Target, a hemerythrin-like domain-containing protein from Myxococcia: MKRDPNLQDLSRDHHHALVLARRAEKTAETGSDEEITSMWESIARTFDSDLGPHFEVEEQQLLPPLEAAGEHELVGRTRSDHERLRALRAQAGDERGRLGRFGELLREHVRFEESELFPTAEKVLDPSELVAVAKASAATPTAVQRADGRAKKGSAE

Starting design, a 67-residue minibinder: QRPYTERDFDRFMRRIRRVRRRRGHRAAYDFYLDAAFYDDFNYLFPERVFLALLDDEGMGAFLERIL

Predicted starting complex, target first:
């Protein structure tokens, strides 16, 4: 069975997130203090442009109908992970430790969504509810980039 | 929930590497993405496969450039 087309844009976002998570983990492990600070600046920009809007689509369009369908534990975990990632980004101090935890949590969160949240959504949500997720995904700046630029990024102008 | 095996992982990694050798990095990524949306792959969860691609010197550099 194929990933529902209405969720595929969110799954593509997850590949950008996994690159970010891997960079965060490696920089936390072996980076200089300067590299760690630079990585946090990159995370801040990516959060504002990509992760934040991605979380908002999920929180506004995917989670409410899942809650209405009785999926309280999945919804609770998703909201908790989003809050923890926001907190790690926003807190001060322990830049190296926080960077490692951010990378690990982001990677584990993507795994949870792809292996548990999305398959459940595909089983229990009405087609119209899934279409609403796709419509919201298509309206984000990242979605426009996904549609127009996937080959463009790989071309390396 | 179907058990994931090392044989399943190794088989899929060999298929991706074959596509890369024959058609290059972009074709390998497109092949990975197309496969990543199937249920069998969801039980394996493509995270492990994708992270292995990121760790490959040539493929990883390509992916970091486009993503």
């Amino acid at each position: 069975m194929k990933r529902d087309p209405n969720l595929q844009d969110l799954s593509r976002d997850h590949h950008h997130a996994l690159v970010l998570a891997r960079r965060a983990e490696k920089t936390a492990e072996t980076g200089s203090d300067e590299e760690i600070t630079s990585m946090w600046e990159s995370i801040a920009r990516t959060f504002d442009s990509d992760l934040g809007p991605h979380f908002e689509v999920e929180e506004q369009q995917l989670l409410p109908p899942l809650e209405a369908a009785g999926e309280h534990e999945l919804v609770g975990r998703t909201r908790s992970d989003h809050e923890r990632l926001r907190a790690l980004r926003a807190q001060a101090g322990d830049e190296r430790g926080r960077l490692g935890r951010f990378g690990e949590l982001l990677r584990e969160h993507v795994r949870f969504e792809e292996s548990e949240l999305f398959p459940t959504a595909e089983k229990v949500l009405d087609p119209s509810e899934l279409v609403a997720v796709a419509k919201a995904s298509a309206a984000t700046p990242t979605a426009v980039q996904r549609a127009d630029g996937r080959a463009k990024k790989g071309s390396a102008e | 929930q179907r058990p994931y095996t090392e044989r399943d992982f190794d088989r899929f990694m060999r298929r991706i590497r074959r596509v890369r050798r024959r058609r290059g990095h972009r074709a390998a990524y497109d092949f990975y993405l197309d496969a990543a949306f199937y249920d069998d792959f969801n039980y394996l969860f493509p995270e492990r496969v994708f992270l292995a691609l990121l760790d490959d010197e040539g493929m990883g550099a390509f992916l970091e450039r486009i993503l």

The site included the target's N-terminal residues Met1 to Arg3, a helical stretch from Gln8 to Arg22, and the helical residues Arg107 and Arg111. Rich in arginine and histidine, it also offered nonpolar surface at Leu18 and Val19. The binder met it mainly through its second and third helices and its C-terminus. All structures and changes in binding described here were calculated, not measured.

## Candidate 1

With Tyr38Ser, Phe45Asp and Pro46Tyr, computed binding went up sharply. Binder Tyr38 had rested against target Lys2, which serine only grazed, and neither Asp45 nor Tyr46 made a lasting contact. The binder shifted on the target, but the contacts did not explain the gain. Removing a proline from the third helix may have helped, though this was not tested alone. All three replacements entered the working design.

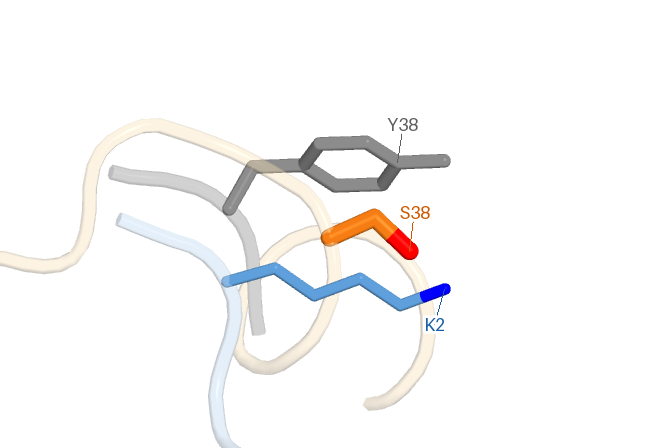
Tyr38Ser beside target Lys2, with the old binder laid onto the new pose and the old side chain in gray, the new in orange and the target in blue. Here and below, any dashes link polar atoms that lie close in one sampled model; the text goes by what most predictions agree on, which may be fewer bonds.

## Candidate 2

Leu51Trp, Leu54Met and Asp55Arg made a far poorer predicted binder and were discarded. No reliable placement emerged. In the working design, binder Leu54 lay against target Val19 and Arg22, and Asp55 formed a salt bridge with that arginine. Reversing this charge plausibly introduced repulsion, while tryptophan at 51 may have crowded the same spot.

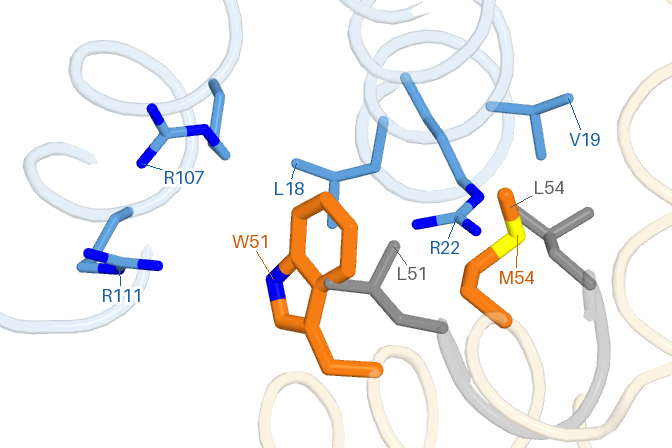
Leu54Met and Leu51Trp near target Leu18, Val19, Arg22, Arg107 and Arg111.

## Candidate 3

The calculation strongly disfavored Phe37Asp, Glu47Tyr and Leu67His, so the working design stood. Binder Phe37, in the second helix, had packed against target Arg3, Gln8, Ser11 and Arg12 and shared a backbone hydrogen bond with Arg3. Aspartate barely reached the target, despite the positive charges nearby. Binder Tyr47 touched target Arg111 but could not reproduce glutamate's salt bridge. His67 kept leucine's contacts, and the pose moved.

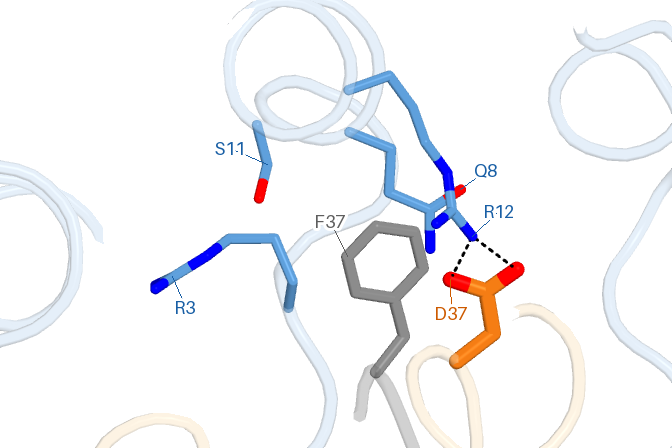
Phe37Asp with target Arg3, Gln8, Ser11 and Arg12.

## Candidate 4

His25Phe and Gly58Glu were strongly favored by the calculation, and both were kept. Neither position touched the target steadily before or after. Elsewhere, binder Ala36 and Asp39 gained backbone hydrogen bonds to target Met1 and Lys2 respectively, and binder Phe37 reached target Met1. The effect was presumably indirect; glutamate, for instance, suits a helix better than glycine and may have steadied the fourth helix.

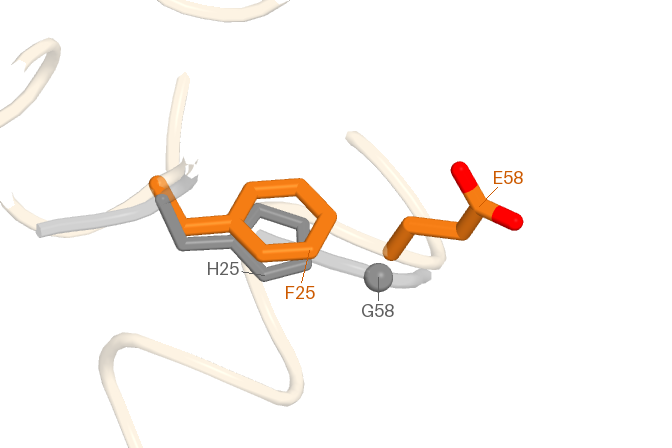
His25Phe and Gly58Glu, with no target residue close enough to draw.

## Candidate 5

Computed binding fell steeply with Phe37Leu and Leu44Ile, which were dropped. Binder Ile44 met target Arg111 as leucine had. Leu37 retained the backbone bond to target Arg3 but packed only against Gln8 and Arg12, and binder Ala36 and Asp39 lost their bonds to the target's N-terminus. A smaller hydrophobic side chain seemed unable to cover what the ring had.

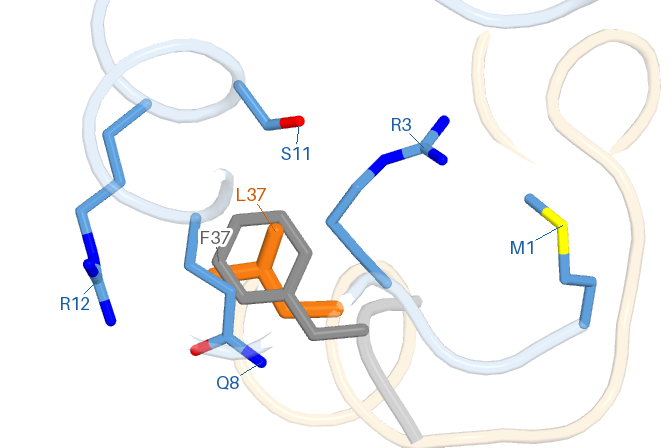
Phe37Leu with target Met1, Arg3, Gln8, Ser11 and Arg12.

## Candidate 6

Leu33Gln with Leu54Ile gave a much poorer predicted binder and was not retained. Binder Leu33 had leaned on target His15, whereas the polar glutamine merely brushed it. Ile54 held target Val19 and Arg22 and added Leu18, although its branched side chain is less suited to a helix. Binder Ala36 and Phe37 lost their backbone bonds to the target.

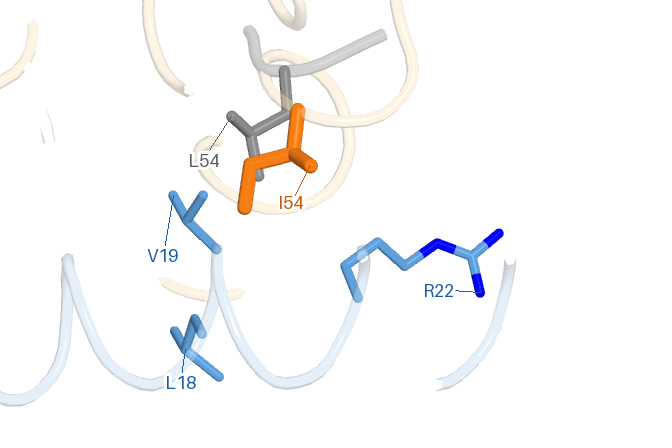
Leu54Ile with target Leu18, Val19 and Arg22.

## Candidate 7

Leu33Ile, Phe37Met and Phe50Val sent computed binding far down and were set aside. In a shifted pose, binder Ile33 touched more of the target, but Met37 no longer packed against target Met1 or Arg3. Binder Phe50 had spanned target His15, Leu18 and Val19; valine gave up His15 and met Arg22. Losing both rings probably cost more than the new contacts returned.

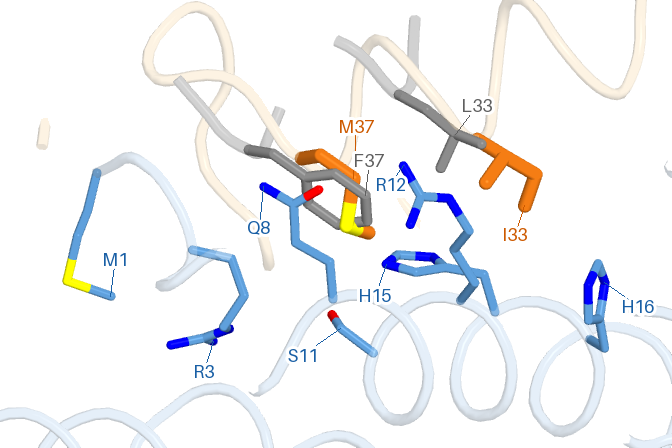
Phe37Met and Leu33Ile near target Met1, Arg3, Gln8, Ser11, Arg12, His15 and His16.

## Candidate 8

Phe37Thr, Leu44Trp and Asp55Glu were heavily disfavored by the calculation and left behind. The model could not place this binder with confidence. Glutamate preserved the charge that had faced target Arg22, so likelier causes were the small threonine at 37 or the bulky tryptophan where leucine had met target Arg111.

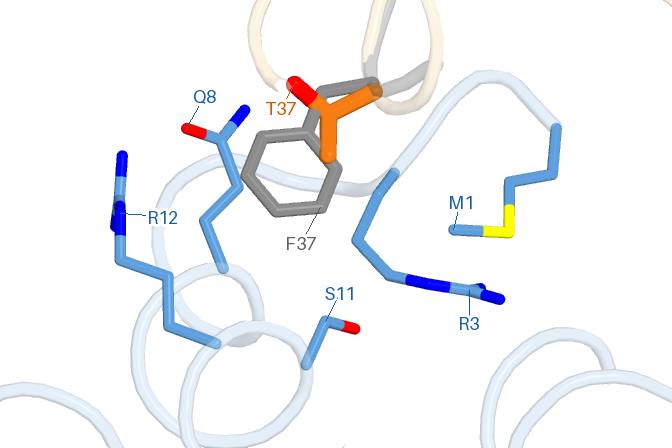
Phe37Thr, with the variant laid onto the earlier design's pose, near target Met1, Arg3, Gln8, Ser11 and Arg12.

## Candidate 9

For Phe37Tyr, Asp39Tyr and Glu64Asp, computed binding dropped a long way, and none was adopted. Binder Tyr37 lost the packing against target Met1 and Arg12, while Tyr39, in the adjoining loop, lost its backbone bond to target Lys2. Binder Asp64 gained a salt bridge with target Arg23, apparently too little compensation. Even an added hydroxyl at 37 may have been unwelcome, though it was not isolated.

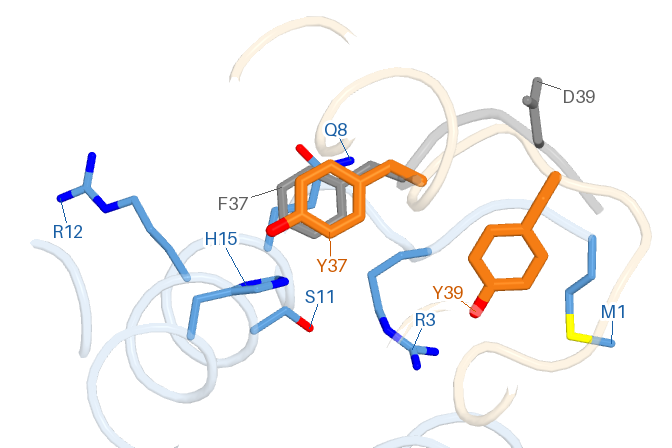
Phe37Tyr and Asp39Tyr near target Met1, Arg3, Gln8, Ser11, Arg12 and His15.

## Candidate 10

Tyr32Met, Asp39Leu and Phe41Leu yielded a poorer predicted binder, leaving the working design unchanged. Binder Tyr32 had both packed against and hydrogen-bonded to target His15; methionine hardly touched it, though binder Tyr46 took over those interactions. In the loop, Leu41 kept its backbone bond to target Met1, while Leu39 held only the one to target Lys2. These partial rescues may have limited the decline.

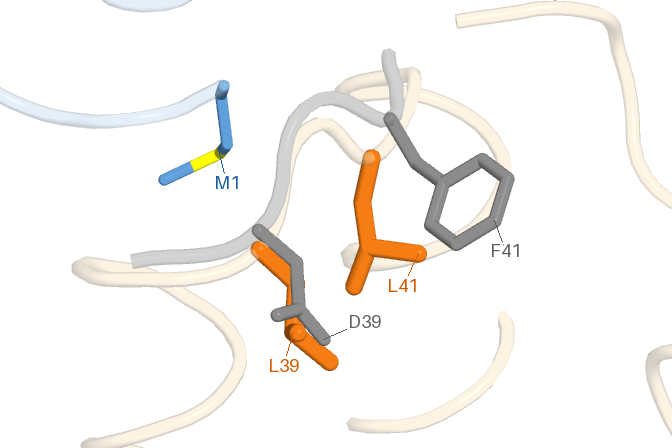
Asp39Leu and Phe41Leu beside target Met1.

## Candidate 11

The calculation weighed heavily against Leu44Lys and Glu64Leu, and neither was kept. Binder Leu44 had packed against target Arg111, but lysine made only glancing contact, perhaps because the like charges repelled. Binder Leu64 gained packing with target Arg23, yet the pose changed and the backbone pairing with target Met1 and Lys2 thinned.

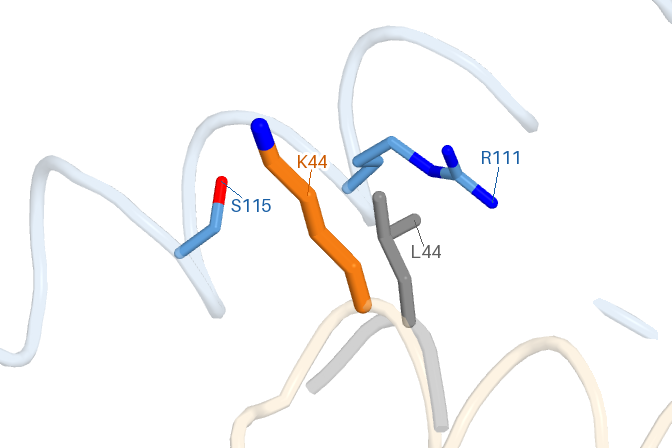
Leu44Lys near target Arg111 and Ser115.

## Candidate 12

Arg26Asn, Phe37Ser and Asp40Leu lowered computed binding greatly and were rejected. No dependable pose was found. The replacements removed the ring at 37, the arginine that had paired with target Asp148, and the aspartate that had lain against target Lys2. Any of these could have contributed.

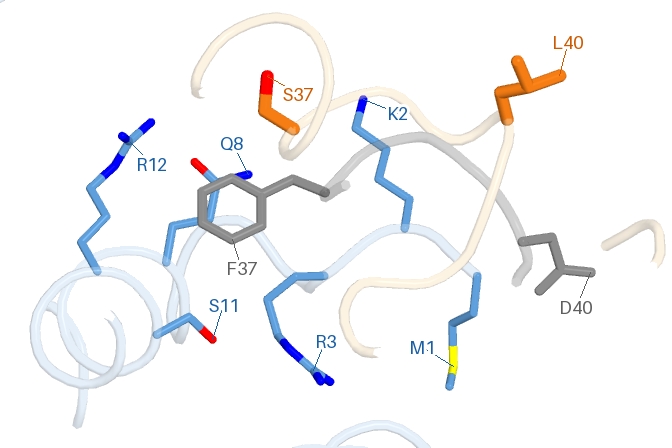
Phe37Ser and Asp40Leu near target Met1, Lys2, Arg3, Gln8, Ser11 and Arg12.

## Candidate 13

A far poorer predicted binder came from Leu51Ile and Leu54Phe, so both leucines stayed. Locally, contact grew: binder Ile51 settled against target Arg22, and Phe54 added target Arg23 to Val19 and Arg22. Farther off, binder Phe37 lost its packing with target Arg3, and binder Tyr46 left target Met1. Reshaping one end of the interface may have loosened the other.

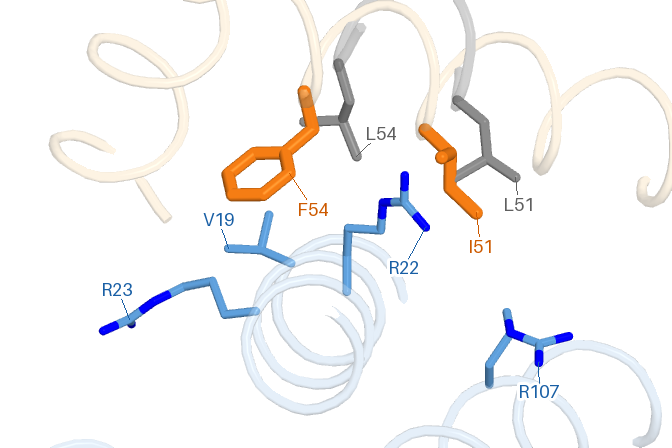
Leu54Phe and Leu51Ile with target Val19, Arg22, Arg23 and Arg107.

## Candidate 14

Phe37Tyr, Asp40Val and Leu54Ala were strongly disfavored by the calculation and not carried forward. The binder's position was too uncertain to read contacts. Alanine was probably too short to cover target Val19 and Arg22, valine removed a negative charge beside target Lys2, and tyrosine at 37 again accompanied a large loss.

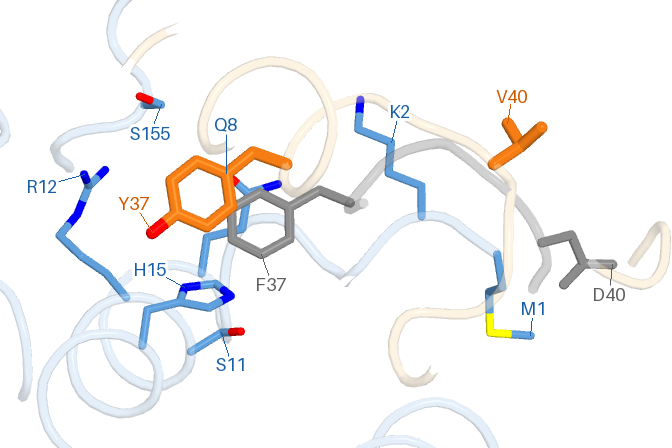
Phe37Tyr and Asp40Val near target Met1, Lys2, Gln8, Ser11, Arg12 and His15.

## Candidate 15

Computed binding went down sharply with Tyr46Phe and Glu47Gly, and both were abandoned. Binder Phe46 did not maintain tyrosine's contact with target Met1. Gly47 lost the salt bridge to target Arg111 and may also have weakened the third helix. Binder Asp45 paired with that arginine instead, but in a displaced pose where binder Phe37 lacked its backbone bond to target Arg3.

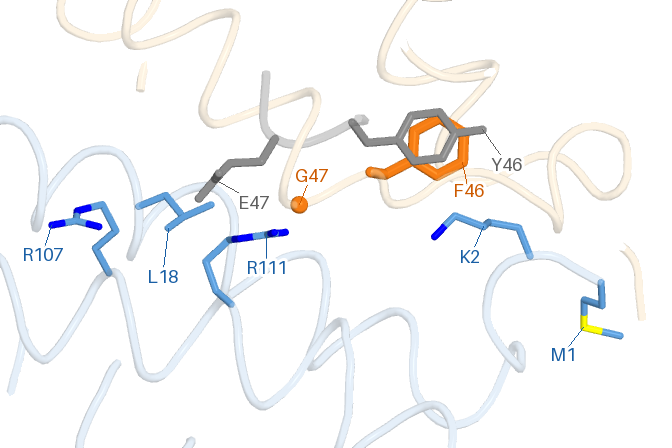
Glu47Gly and Tyr46Phe near target Met1, Lys2, Leu18, Arg107 and Arg111.

## Candidate 16

Phe37Pro, Ser38Ala and Phe50Glu produced a much poorer predicted binder and were discarded. Binder Pro37 stopped packing against target Met1, Arg3 and Arg12, while Ala38, like serine, scarcely touched the target. Binder Glu50 kept target Leu18 but lost His15 and Val19, consistent with a charge fitting badly on this largely nonpolar patch. The pose also shifted.

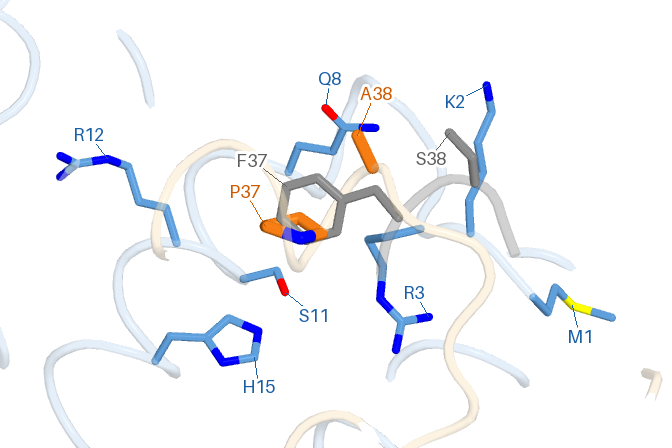
Phe37Pro and Ser38Ala near target Met1, Lys2, Arg3, Gln8, Ser11, Arg12 and His15.

## Candidate 17

With Tyr32Arg and Leu67His, computed binding was far lower, and the working design remained. Binder Arg32 still hydrogen-bonded to target His15, and the terminal His67 preserved leucine's contacts with target His15, His16 and Val19. These local contacts did not account for the drop. The binder did move, however, and its Ala36 and Phe37 lost their backbone bonds to the target.

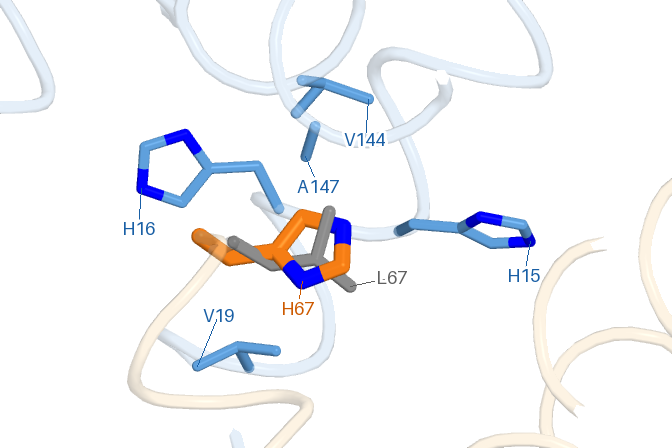
Leu67His with target His15, His16, Val19, Val144 and Ala147.

## Candidate 18

Phe9Tyr, Arg20Ala and Asp45Phe made a better predicted binder, and all were kept, restoring the original phenylalanine at 45. None of these positions contacted the target steadily. Binder Gln1 gained packing with target Met1, and binder Asp55 added a salt bridge to target Lys26. Removing an arginine may have eased the approach to a positive surface, but restoring Phe45 also removed an acid, so the cause remained unclear.

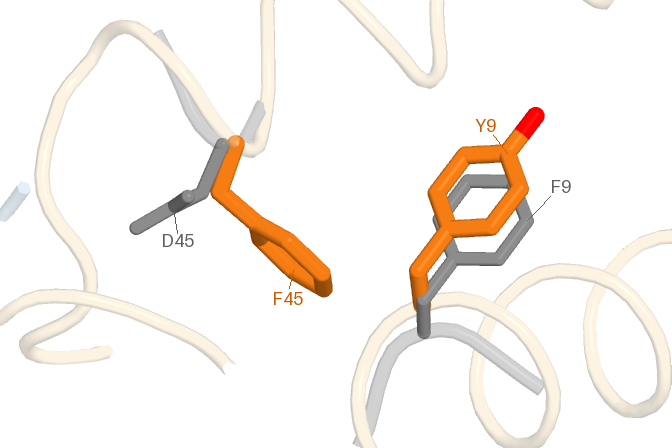
Phe9Tyr and Asp45Phe, with no target residue close enough to draw.

## The resulting design

The best design overall was candidate 18: QRPYTERDYDRFMRRIRRVARRRGFRAAYDFYLDAAFSDDFNYLFYERVFLALLDDEEMGAFLERIL

It carried Phe9Tyr, Arg20Ala, His25Phe, Tyr38Ser, Pro46Tyr and Gly58Glu. It was a far better predicted binder than the start, with a confidently modelled interface.

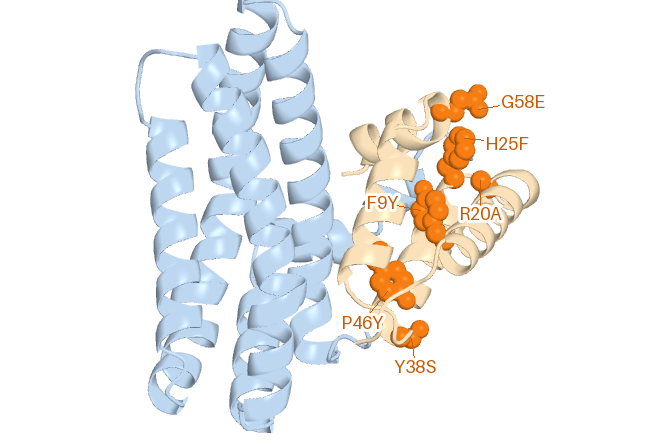
The whole final complex, with the target in pale blue, the binder in pale orange and side chains differing from the start as orange spheres.

## What the target wanted

The predictions favored phenylalanine at binder position 37, lying against target Met1, Arg3, Gln8, Ser11 and Arg12. Around it, binder residues 36, 37, 39 and 41 formed backbone hydrogen bonds with the target's N-terminus, and this pairing frayed in many disfavored candidates. Every candidate that replaced Phe37 had much lower computed binding, although each carried other replacements too.

Along the target helix bearing His15 and Val19, the calculation favored aromatic and nonpolar side chains on the binder: Tyr32, which also supplied a hydrogen bond, Leu33, Phe50, Leu54 and Leu67. The target's positive residues were best matched by binder Glu47 and Leu44 at Arg111, and by binder Asp55 at Arg22 and Lys26.

The predictions argued against shrinking the rings at 37 and 50, resizing Leu54, putting polar residues in place of the contacting leucines, or facing target arginines with positive charges. Added local contacts often accompanied a poorer result. The computed gains came from groups of replacements at the edge of the interface or away from it, which left these central side chains intact.